Interviewer: The target is an iron-containing alcohol dehydrogenase from Bifidobacterium, possibly just one domain.

Target: MYTLIDTIIGIAGTVGGFGGVRARESGAHTVHDGLTRIPGSAETMHGEKVAYGVLVQLVAEGKEDEARNLLPFYNKIGLPHSWKQMNLPFTDEDLRVVADFAAAPGSPFHAAVPDVTADQIIDAMRTVEAF

Starting minibinder: QDEFDFFLDFLLFFLDDDDAERLRSLLARVDPEERERVFHRITDIVEEYPGQSTNPELLKIILELAFIKLESELEEEERRRRRRRQ

Folding the sequences together gives this model.
């Protein structure tokens, strides 16, 4: 059975590819994928983790002002923009888990930020948390 | 509806041929009434954006987040149905 949910997921992925900006969508998803390894993250919806990942990728790309300017919209529509909002402990160990996954060799995050390091992704997550 | 078709034409204009074909294929699986629901809900979400922008990159992000939010709403509804009311 094909559900409306599956269709919306496909549309979101297609829209995120406007003008061939596939790299942005891929980087945000690697953050989502890393977050799934943190105990307790399953209580946050798939799309909510991806939305958080969009902010992390923007900061890692050097677009901190663009990420910060999206926060009023996140708040109005109820998307999380912090580990606190996702009820996750903001520990150095857990940040390393997510960042190591997102920066791993072959990760699509490298298409968005060539040669990105786990430390750069950790710095981006700390920046987003301080917003 | 005419408003949904205009919105769809706007999206298709900015997509390359492969993405445009993918979008059309996805929408063909959705009843016209469900397309209308999607359009109205996406429009409502986008209208919550407090600023104005002609920046195409920002518009793409706003639209992506709106579809993500709709996806999250639908997943929450599905979770509630599976848990059954107590």
């Amino acid at each position: 059975m094909y559900t409306l949910i599956d269709t919306i997921i496909g549309i979101a992925g297609t829209v995120g590819g406007f003008g061939g900006v596939r790299a942005r969508e891929s980087g945000a998803h690697t953050v989502h994928d890393g977050l799934t390894r943190i105990p307790g993250s399953a209580e946050t919806m798939h799309g909510e983790k991806v939305a958080y990942g969009v902010l992390v990728q923007l900061v890692a790309e050097g677009k901190e002002d663009e990420a910060r300017n999206l926060l009023p919209f996140y708040n109005k529509i109820g998307l999380p923009h912090s580990w606190k909002q996702m009820n996750l402990p903001f520990t150095d160990e857990d940040l390393r888990v997510v960042a190591d996954f997102a920066a791993a060799p072959g990760s699509p995050f490298h298409a968005a930020v060539p040669d990105v390091t786990a430390d750069q992704i950790i710095d981006a997550m700390r920046t987003v948390e301080a917003f | 509806q005419d408003e949904f078709d205009f919105f769809l034409d706007f999206l298709l204009f900015f997509l390359d041929d492969d993405d445009a074909e993918r979008l059309r294929s996805l929408l063909a699986r959705v009843d016209p009434e469900e397309r209308e629901r999607v359009f109205h809900r996406i429009t409502d979400i986008v209208e919550e954006y407090p600023g104005q922008s002609t920046n195409p990159e920002l518009l793409k992000i706003i639209l992506e987040l709106a579809f993500i939010k709709l996806e999250s709403e639908l997943e929450e509804e599905e979770r509630r149905r599976r848990r059954r009311r107590q």

How does the binder sit?

Designer: It has four helices, and the fourth makes most of the contacts, covering hydrophobic target residues such as Ile8, Ala51, Phe73 and Leu79. The first two lie near the target's Ile11, Thr14 and Phe18. All structures and effects here come from comparing computed models, with nothing measured.

Interviewer: Substitutions are always in the binder, and the reference is the best design so far. What about arginine 22 to methionine with leucine 74 to asparagine?

Designer: Arg22 grazes the target's Thr14, and Leu74 rests on its Leu4 and Ile5. The pair is predicted to be neutral, so the reference stays. In a shifted pose, Met22 meets the target's Val15 while Asn74 only brushes Ile5, perhaps an even trade.

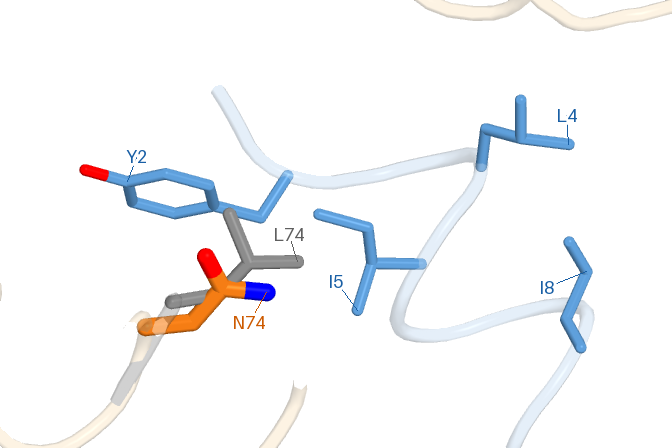
Leucine 74 to asparagine near the target's Leu4 and Ile5, with the old side chain gray, the new one orange and target residues blue. Each close-up shows one of several predicted models, with close polar atoms joined by dashes; the text follows the consensus of the predictions, so the two can differ.

Interviewer: And phenylalanine 67 to lysine with leucine 70 to isoleucine?

Designer: Phe67 covers the target's Ile11, Ala12 and Val15, and Leu70 its Ile8. Predicted affinity falls. Lys67 forms a salt bridge with the target's Glu25, but Ile70 has no stable partner. The charge pair probably cannot repay the lost hydrophobic packing.

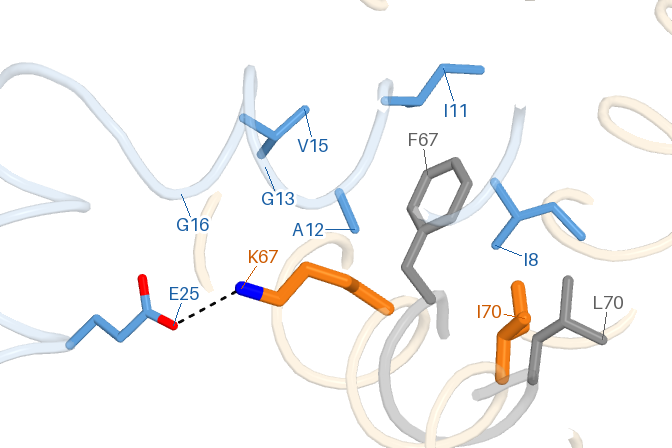
Phenylalanine 67 to lysine and leucine 70 to isoleucine, with the target's Ile8, Ile11, Ala12, Val15 and Glu25.

Interviewer: What happens with aspartate 18 to glutamate and glutamate 64 to glutamine?

Designer: Asp18 has no lasting contact, and Glu64 lies against the target's Gly16. The modelled interface improves, and this mutant becomes the reference. The binder repositions, with Glu18 and Asp16 hydrogen bonding to the target's His29, while Gln64 skims His29, Val50 and Val54. Either the new bonds or the removal of a charge near hydrophobic residues could be responsible.

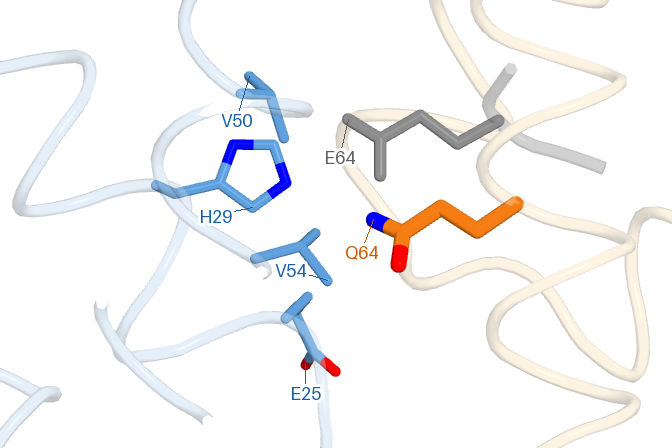
Glutamate 64 to glutamine near the target's Glu25, His29, Val50 and Val54, with the old binder laid onto the new pose.

Interviewer: Take valine 46 to aspartate with tyrosine 49 to alanine.

Designer: Val46 sits on the target's Leu4 and Ile5, and Tyr49 on its Leu4 and Phe73. The mutant ranks far lower. The model cannot place it reliably, so there are no contacts to interpret. Adding charge and removing bulk at one hydrophobic patch is a plausible cause.

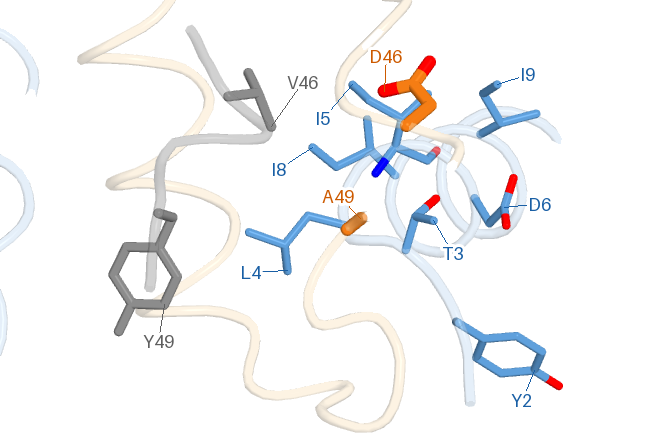
Valine 46 to aspartate and tyrosine 49 to alanine, overlaid on the earlier pose near the target's Leu4 and Ile5.

Interviewer: How about arginine 22 to tyrosine and serine 72 to aspartate?

Designer: Arg22 now hydrogen bonds to the target's His46, and Ser72 touches its Met45. Predicted affinity hardly moves, and the reference stands. The pose shifts, Tyr22 meets the target's own Arg22, and Asp72 bonds to the target backbone at Gly47 and Glu48. Those gains may just offset the lost bonds to His46 and His29.

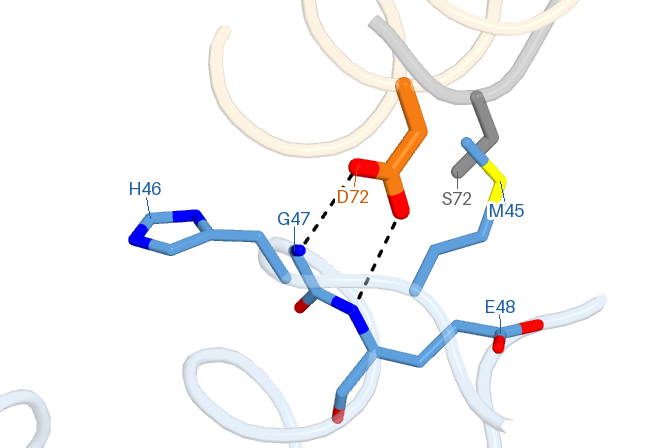
Serine 72 to aspartate beside the target's Met45, His46, Gly47 and Glu48.

Interviewer: What do threonine 43 to phenylalanine and isoleucine 68 to leucine do?

Designer: Thr43 touches the target's Ile5, and Ile68 its Gly47, Val50, Ala51 and Leu79. Predicted affinity rises sharply, making this the new reference. Phe43 stays on Ile5, and Leu68 keeps all but Leu79. The binder's Phe6, Phe13 and Phe14 also settle onto the target's Ile9, Gly16 and Ala12, respectively. A larger nonpolar side chain at 43 and different branching at 68 may seat the helices better, though their shares cannot be separated.

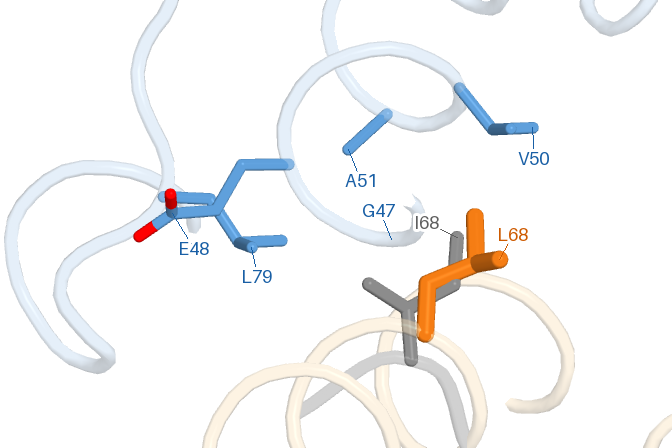
Isoleucine 68 to leucine among the target's Gly47, Val50, Ala51 and Leu79.

Interviewer: From there, phenylalanine 10 to valine with glutamate 18 to aspartate?

Designer: Phe10 contacts the target's Ile8 and Ile9, and Glu18 its His29. The mutant ranks about level and is not kept. Val10 finds the target's Ala12, and Asp18 still reaches His29. Both positions seem to tolerate a shorter side chain of similar character, which hints that Gln64 mattered more in the earlier gain.

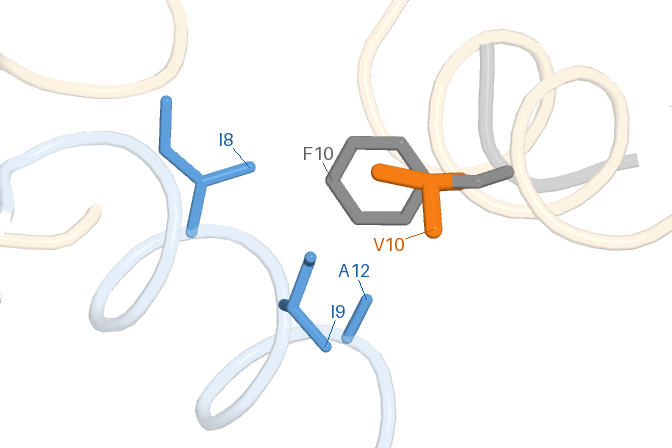
Phenylalanine 10 to valine near the target's Ile8, Ile9 and Ala12.

Interviewer: And aspartate 19 to glutamine with isoleucine 62 to leucine?

Designer: Asp19 hydrogen bonds to the target's His29, while Ile62 spans its Leu4 and Phe73. The calculation disfavors this mutant. Gln19 loses the bond, and Leu62 retains only Phe73. Either loss could explain it, so even swapping one isomer for another may carry a cost.

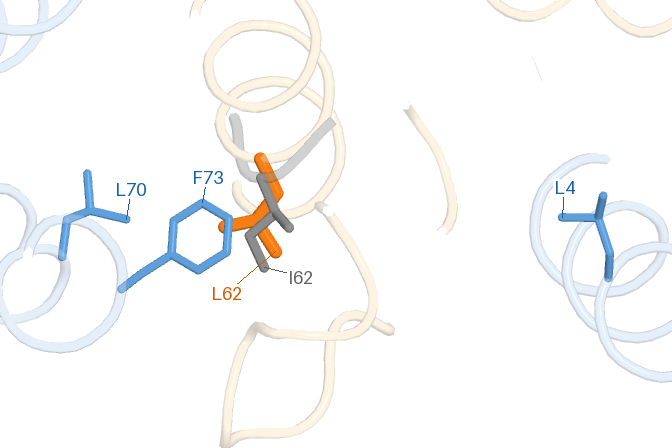
Isoleucine 62 to leucine with the target's Leu4, Leu70 and Phe73.

Interviewer: What of phenylalanine 14 to glutamate and glutamate 76 to lysine?

Designer: Phe14 lies over the target's Ala12, and Glu76 against its Met45. The modelled interface deteriorates. Lys76 keeps Met45 and adds a salt bridge to the target's Glu48, but Glu14 hardly reaches Ala12, and other first-helix contacts drop away. A carboxylate is probably a poor cover for that nonpolar surface.

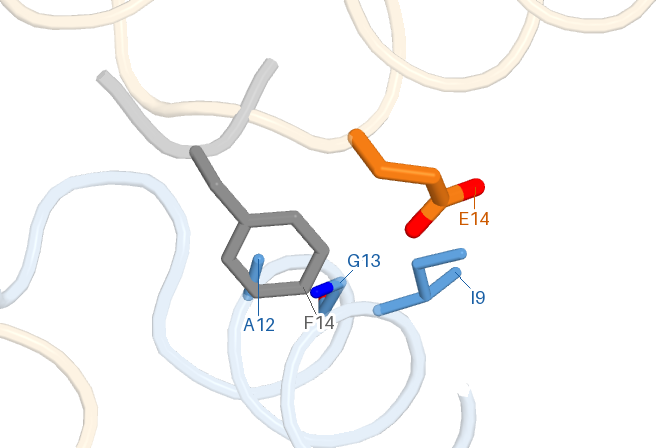
Phenylalanine 14 to glutamate near the target's Ile9, Ala12 and Gly13, with the old binder laid onto the new pose.

Interviewer: Consider lysine 60 to proline with isoleucine 62 to tyrosine.

Designer: Lys60 leans on the target's Val21, and Ile62 on its Leu4 and Phe73. This is predicted to be strongly deleterious. Pro60 still touches Val21, while Tyr62 exchanges Leu4 for the target's Leu70. Proline may strain the fourth helix, and the aromatic ring may fit poorly.

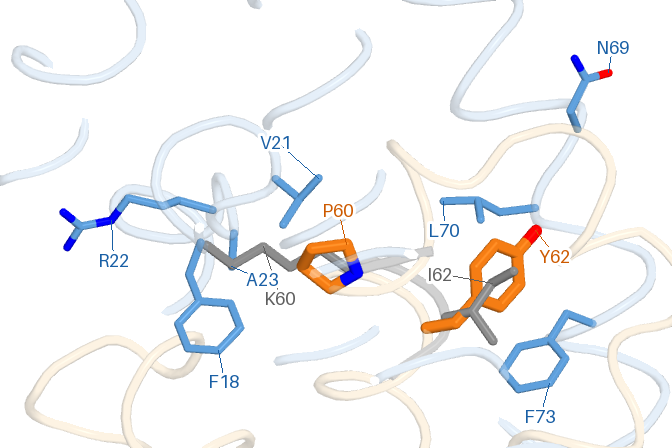
Lysine 60 to proline and isoleucine 62 to tyrosine, with the target's Val21, Leu70 and Phe73.

Interviewer: And at the same positions, lysine 60 to arginine with isoleucine 62 to glutamate?

Designer: Those same contacts with Val21, Leu4 and Phe73 are at stake. Predicted affinity falls steeply. The binder shifts, and Arg60 pairs with the target's Glu25 but also approaches its positively charged Arg24. Glu62 puts a charge against Phe73. Every replacement for Ile62 loses Leu4, suggesting that contact matters, although each comes with a second substitution.

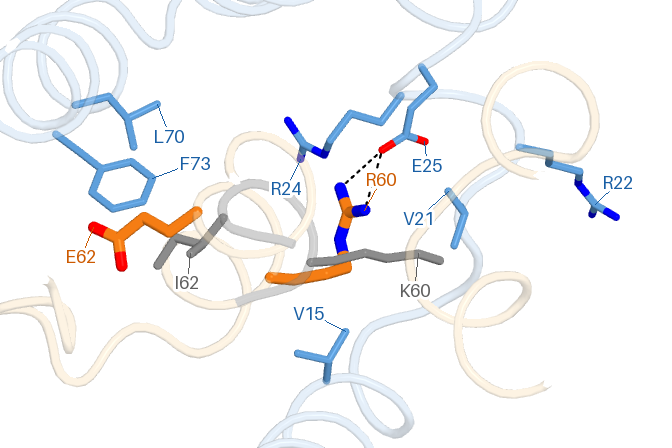
Lysine 60 to arginine and isoleucine 62 to glutamate, with the target's Arg24, Glu25 and Phe73.

Interviewer: How do aspartate 9 to glutamate and aspartate 44 to arginine fare?

Designer: Neither aspartate has a regular partner on the target. The calculation shows no real preference, so the reference remains. Glu9 stays free and Arg44 merely brushes the target's Tyr2. Both presumably lie too far outside the interface to matter much.

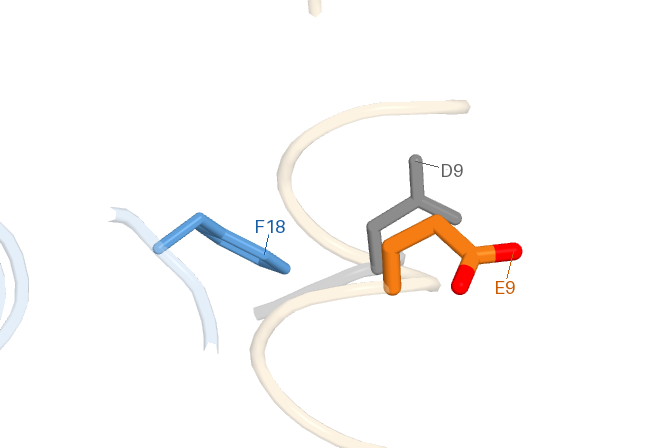
Aspartate 9 to glutamate, shown with the target's Phe18.

Interviewer: What about glutamate 18 to methionine with arginine 79 to glutamine?

Designer: Glu18 touches the target's His29. Arg79 lies along the target's Met45 and hydrogen bonds to the backbone of its Ala42. The mutant ranks lower. Met18 leaves His29, and Gln79 loses the bond and only skims Met45, perhaps because it is too short.

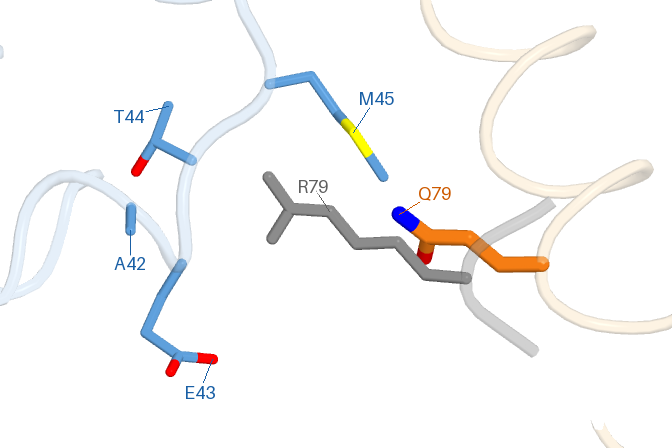
Arginine 79 to glutamine near the target's Ala42 and Met45.

Interviewer: And arginine 22 to serine with arginine 79 to leucine?

Designer: These arginines bond to the target's His46 and Ala42, respectively. The pair is predicted to be deleterious. The pose changes, Ser22 has no settled contact, and Leu79 keeps Met45 without the bond. Since other replacements at 22 appear in neutral mutants, the Ala42 bond, missing from both mutants at 79, is the stronger suspect.

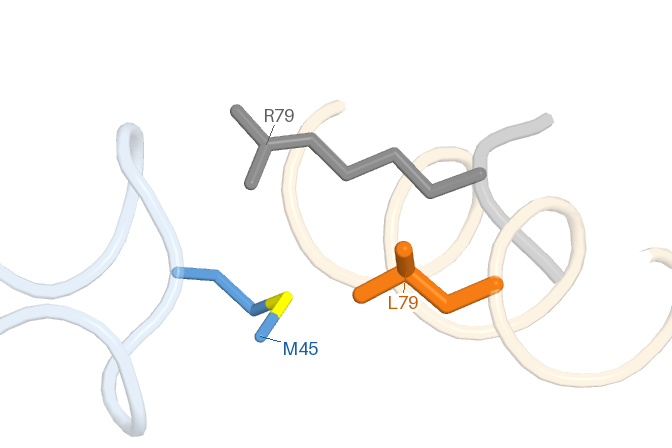
Arginine 79 to leucine beside the target's Met45, with the old binder laid onto the new pose.

Interviewer: Take leucine 65 to phenylalanine with glutamate 75 to aspartate.

Designer: Leu65 nestles among the target's Ala51, Val54, Phe73, Tyr74 and Leu79. Glu75 touches the target's Met45 and bonds to its His46 backbone. The calculation heavily disfavors the mutant and yields no trustworthy placement. Phenylalanine may overfill the pocket, and aspartate may fall short of the backbone, but neither idea can be checked without a pose.

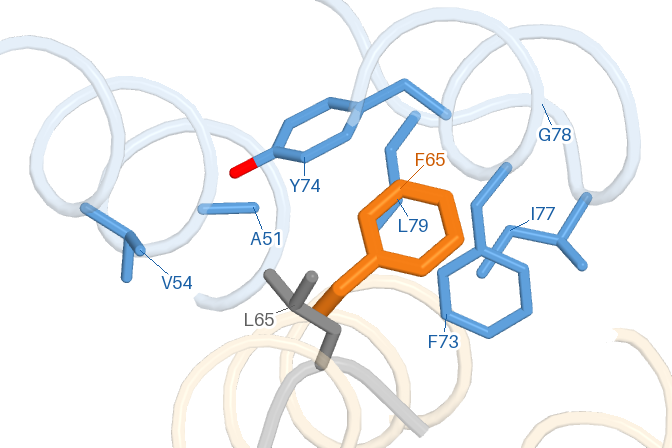
Leucine 65 to phenylalanine, overlaid on the earlier pose among the target's Ala51, Val54, Phe73, Tyr74 and Leu79.

Interviewer: How about phenylalanine 7 to histidine and tyrosine 49 to methionine?

Designer: Phe7 does not consistently touch the target, whereas Tyr49 covers its Leu4 and Phe73. Predicted affinity is essentially unchanged, and the reference holds. His7 stays clear, and Met49 keeps both contacts. Position 49 seems to need nonpolar bulk more than a ring, consistent with the earlier mutant carrying alanine there.

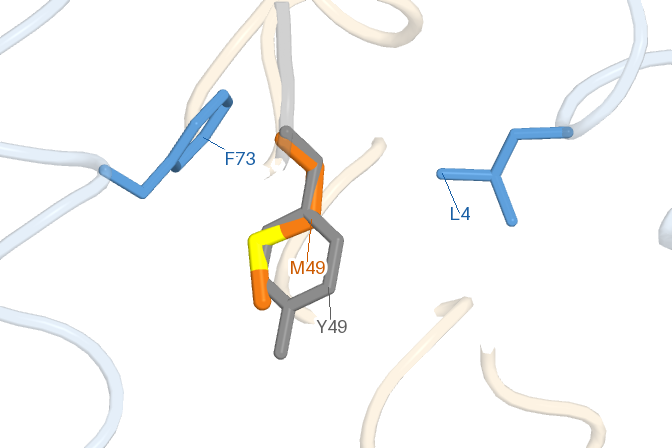
Tyrosine 49 to methionine with the target's Leu4 and Phe73.

Interviewer: And isoleucine 45 to aspartate with leucine 58 to phenylalanine?

Designer: Ile45 rests against the target's Ile77, and the binder's Leu58 grazes the target's Leu70. The modelled interface deteriorates badly. In an altered pose, Asp45 moves to the target's Lys76, Phe58 meets its Asn69 and Leu70, and several first-helix contacts vanish. Lost hydrophobic packing at 45 or extra bulk at 58 may unseat the binder.

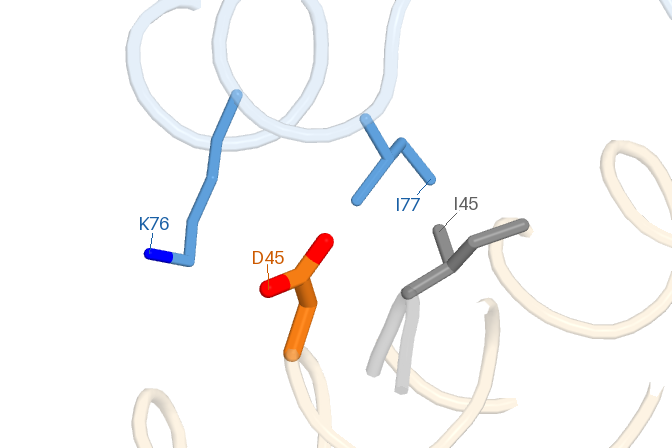
Isoleucine 45 to aspartate near the target's Lys76 and Ile77, with the old binder laid onto the new pose.

Interviewer: Which design ranks highest overall?

Designer: The one carrying aspartate 18 to glutamate, glutamate 64 to glutamine, threonine 43 to phenylalanine and isoleucine 68 to leucine. It ranks far above the start, with a confidently predicted interface.

Its sequence is: QDEFDFFLDFLLFFLDDEDAERLRSLLARVDPEERERVFHRIFDIVEEYPGQSTNPELLKIILQLAFLKLESELEEEERRRRRRRQ

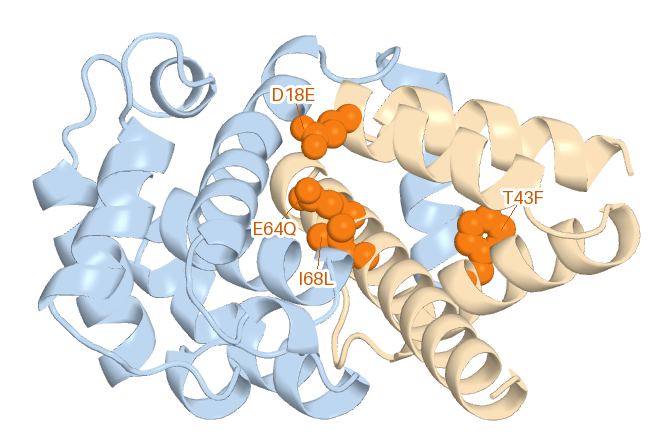
The final complex, with the target pale blue, the binder pale orange and side chains that differ from the start as orange spheres.

Interviewer: So what does this target want from a binder?

Designer: The predictions favor a closely fitted hydrophobic core, bearing in mind that every substitution comes paired. Leucines at binder positions 65 and 68 cover the surface around the target's Ala51. Phe43, Val46, Ile62 and tyrosine or methionine at 49 cover the target's Leu4, Ile5 and Phe73, while Ile45 holds its Ile77 and Phe14 its Ala12.

Around that core, they favor uncharged glutamine at 64, acidic residues at 18 and 19 near the target's His29, and the long side chains of Glu75 and Arg79 reaching the target backbone. They disfavor mutants that put charge on nonpolar patches, larger rings at 58, 62 or 65, or proline in the fourth helix. In these models, a new salt bridge never makes up for lost hydrophobic packing.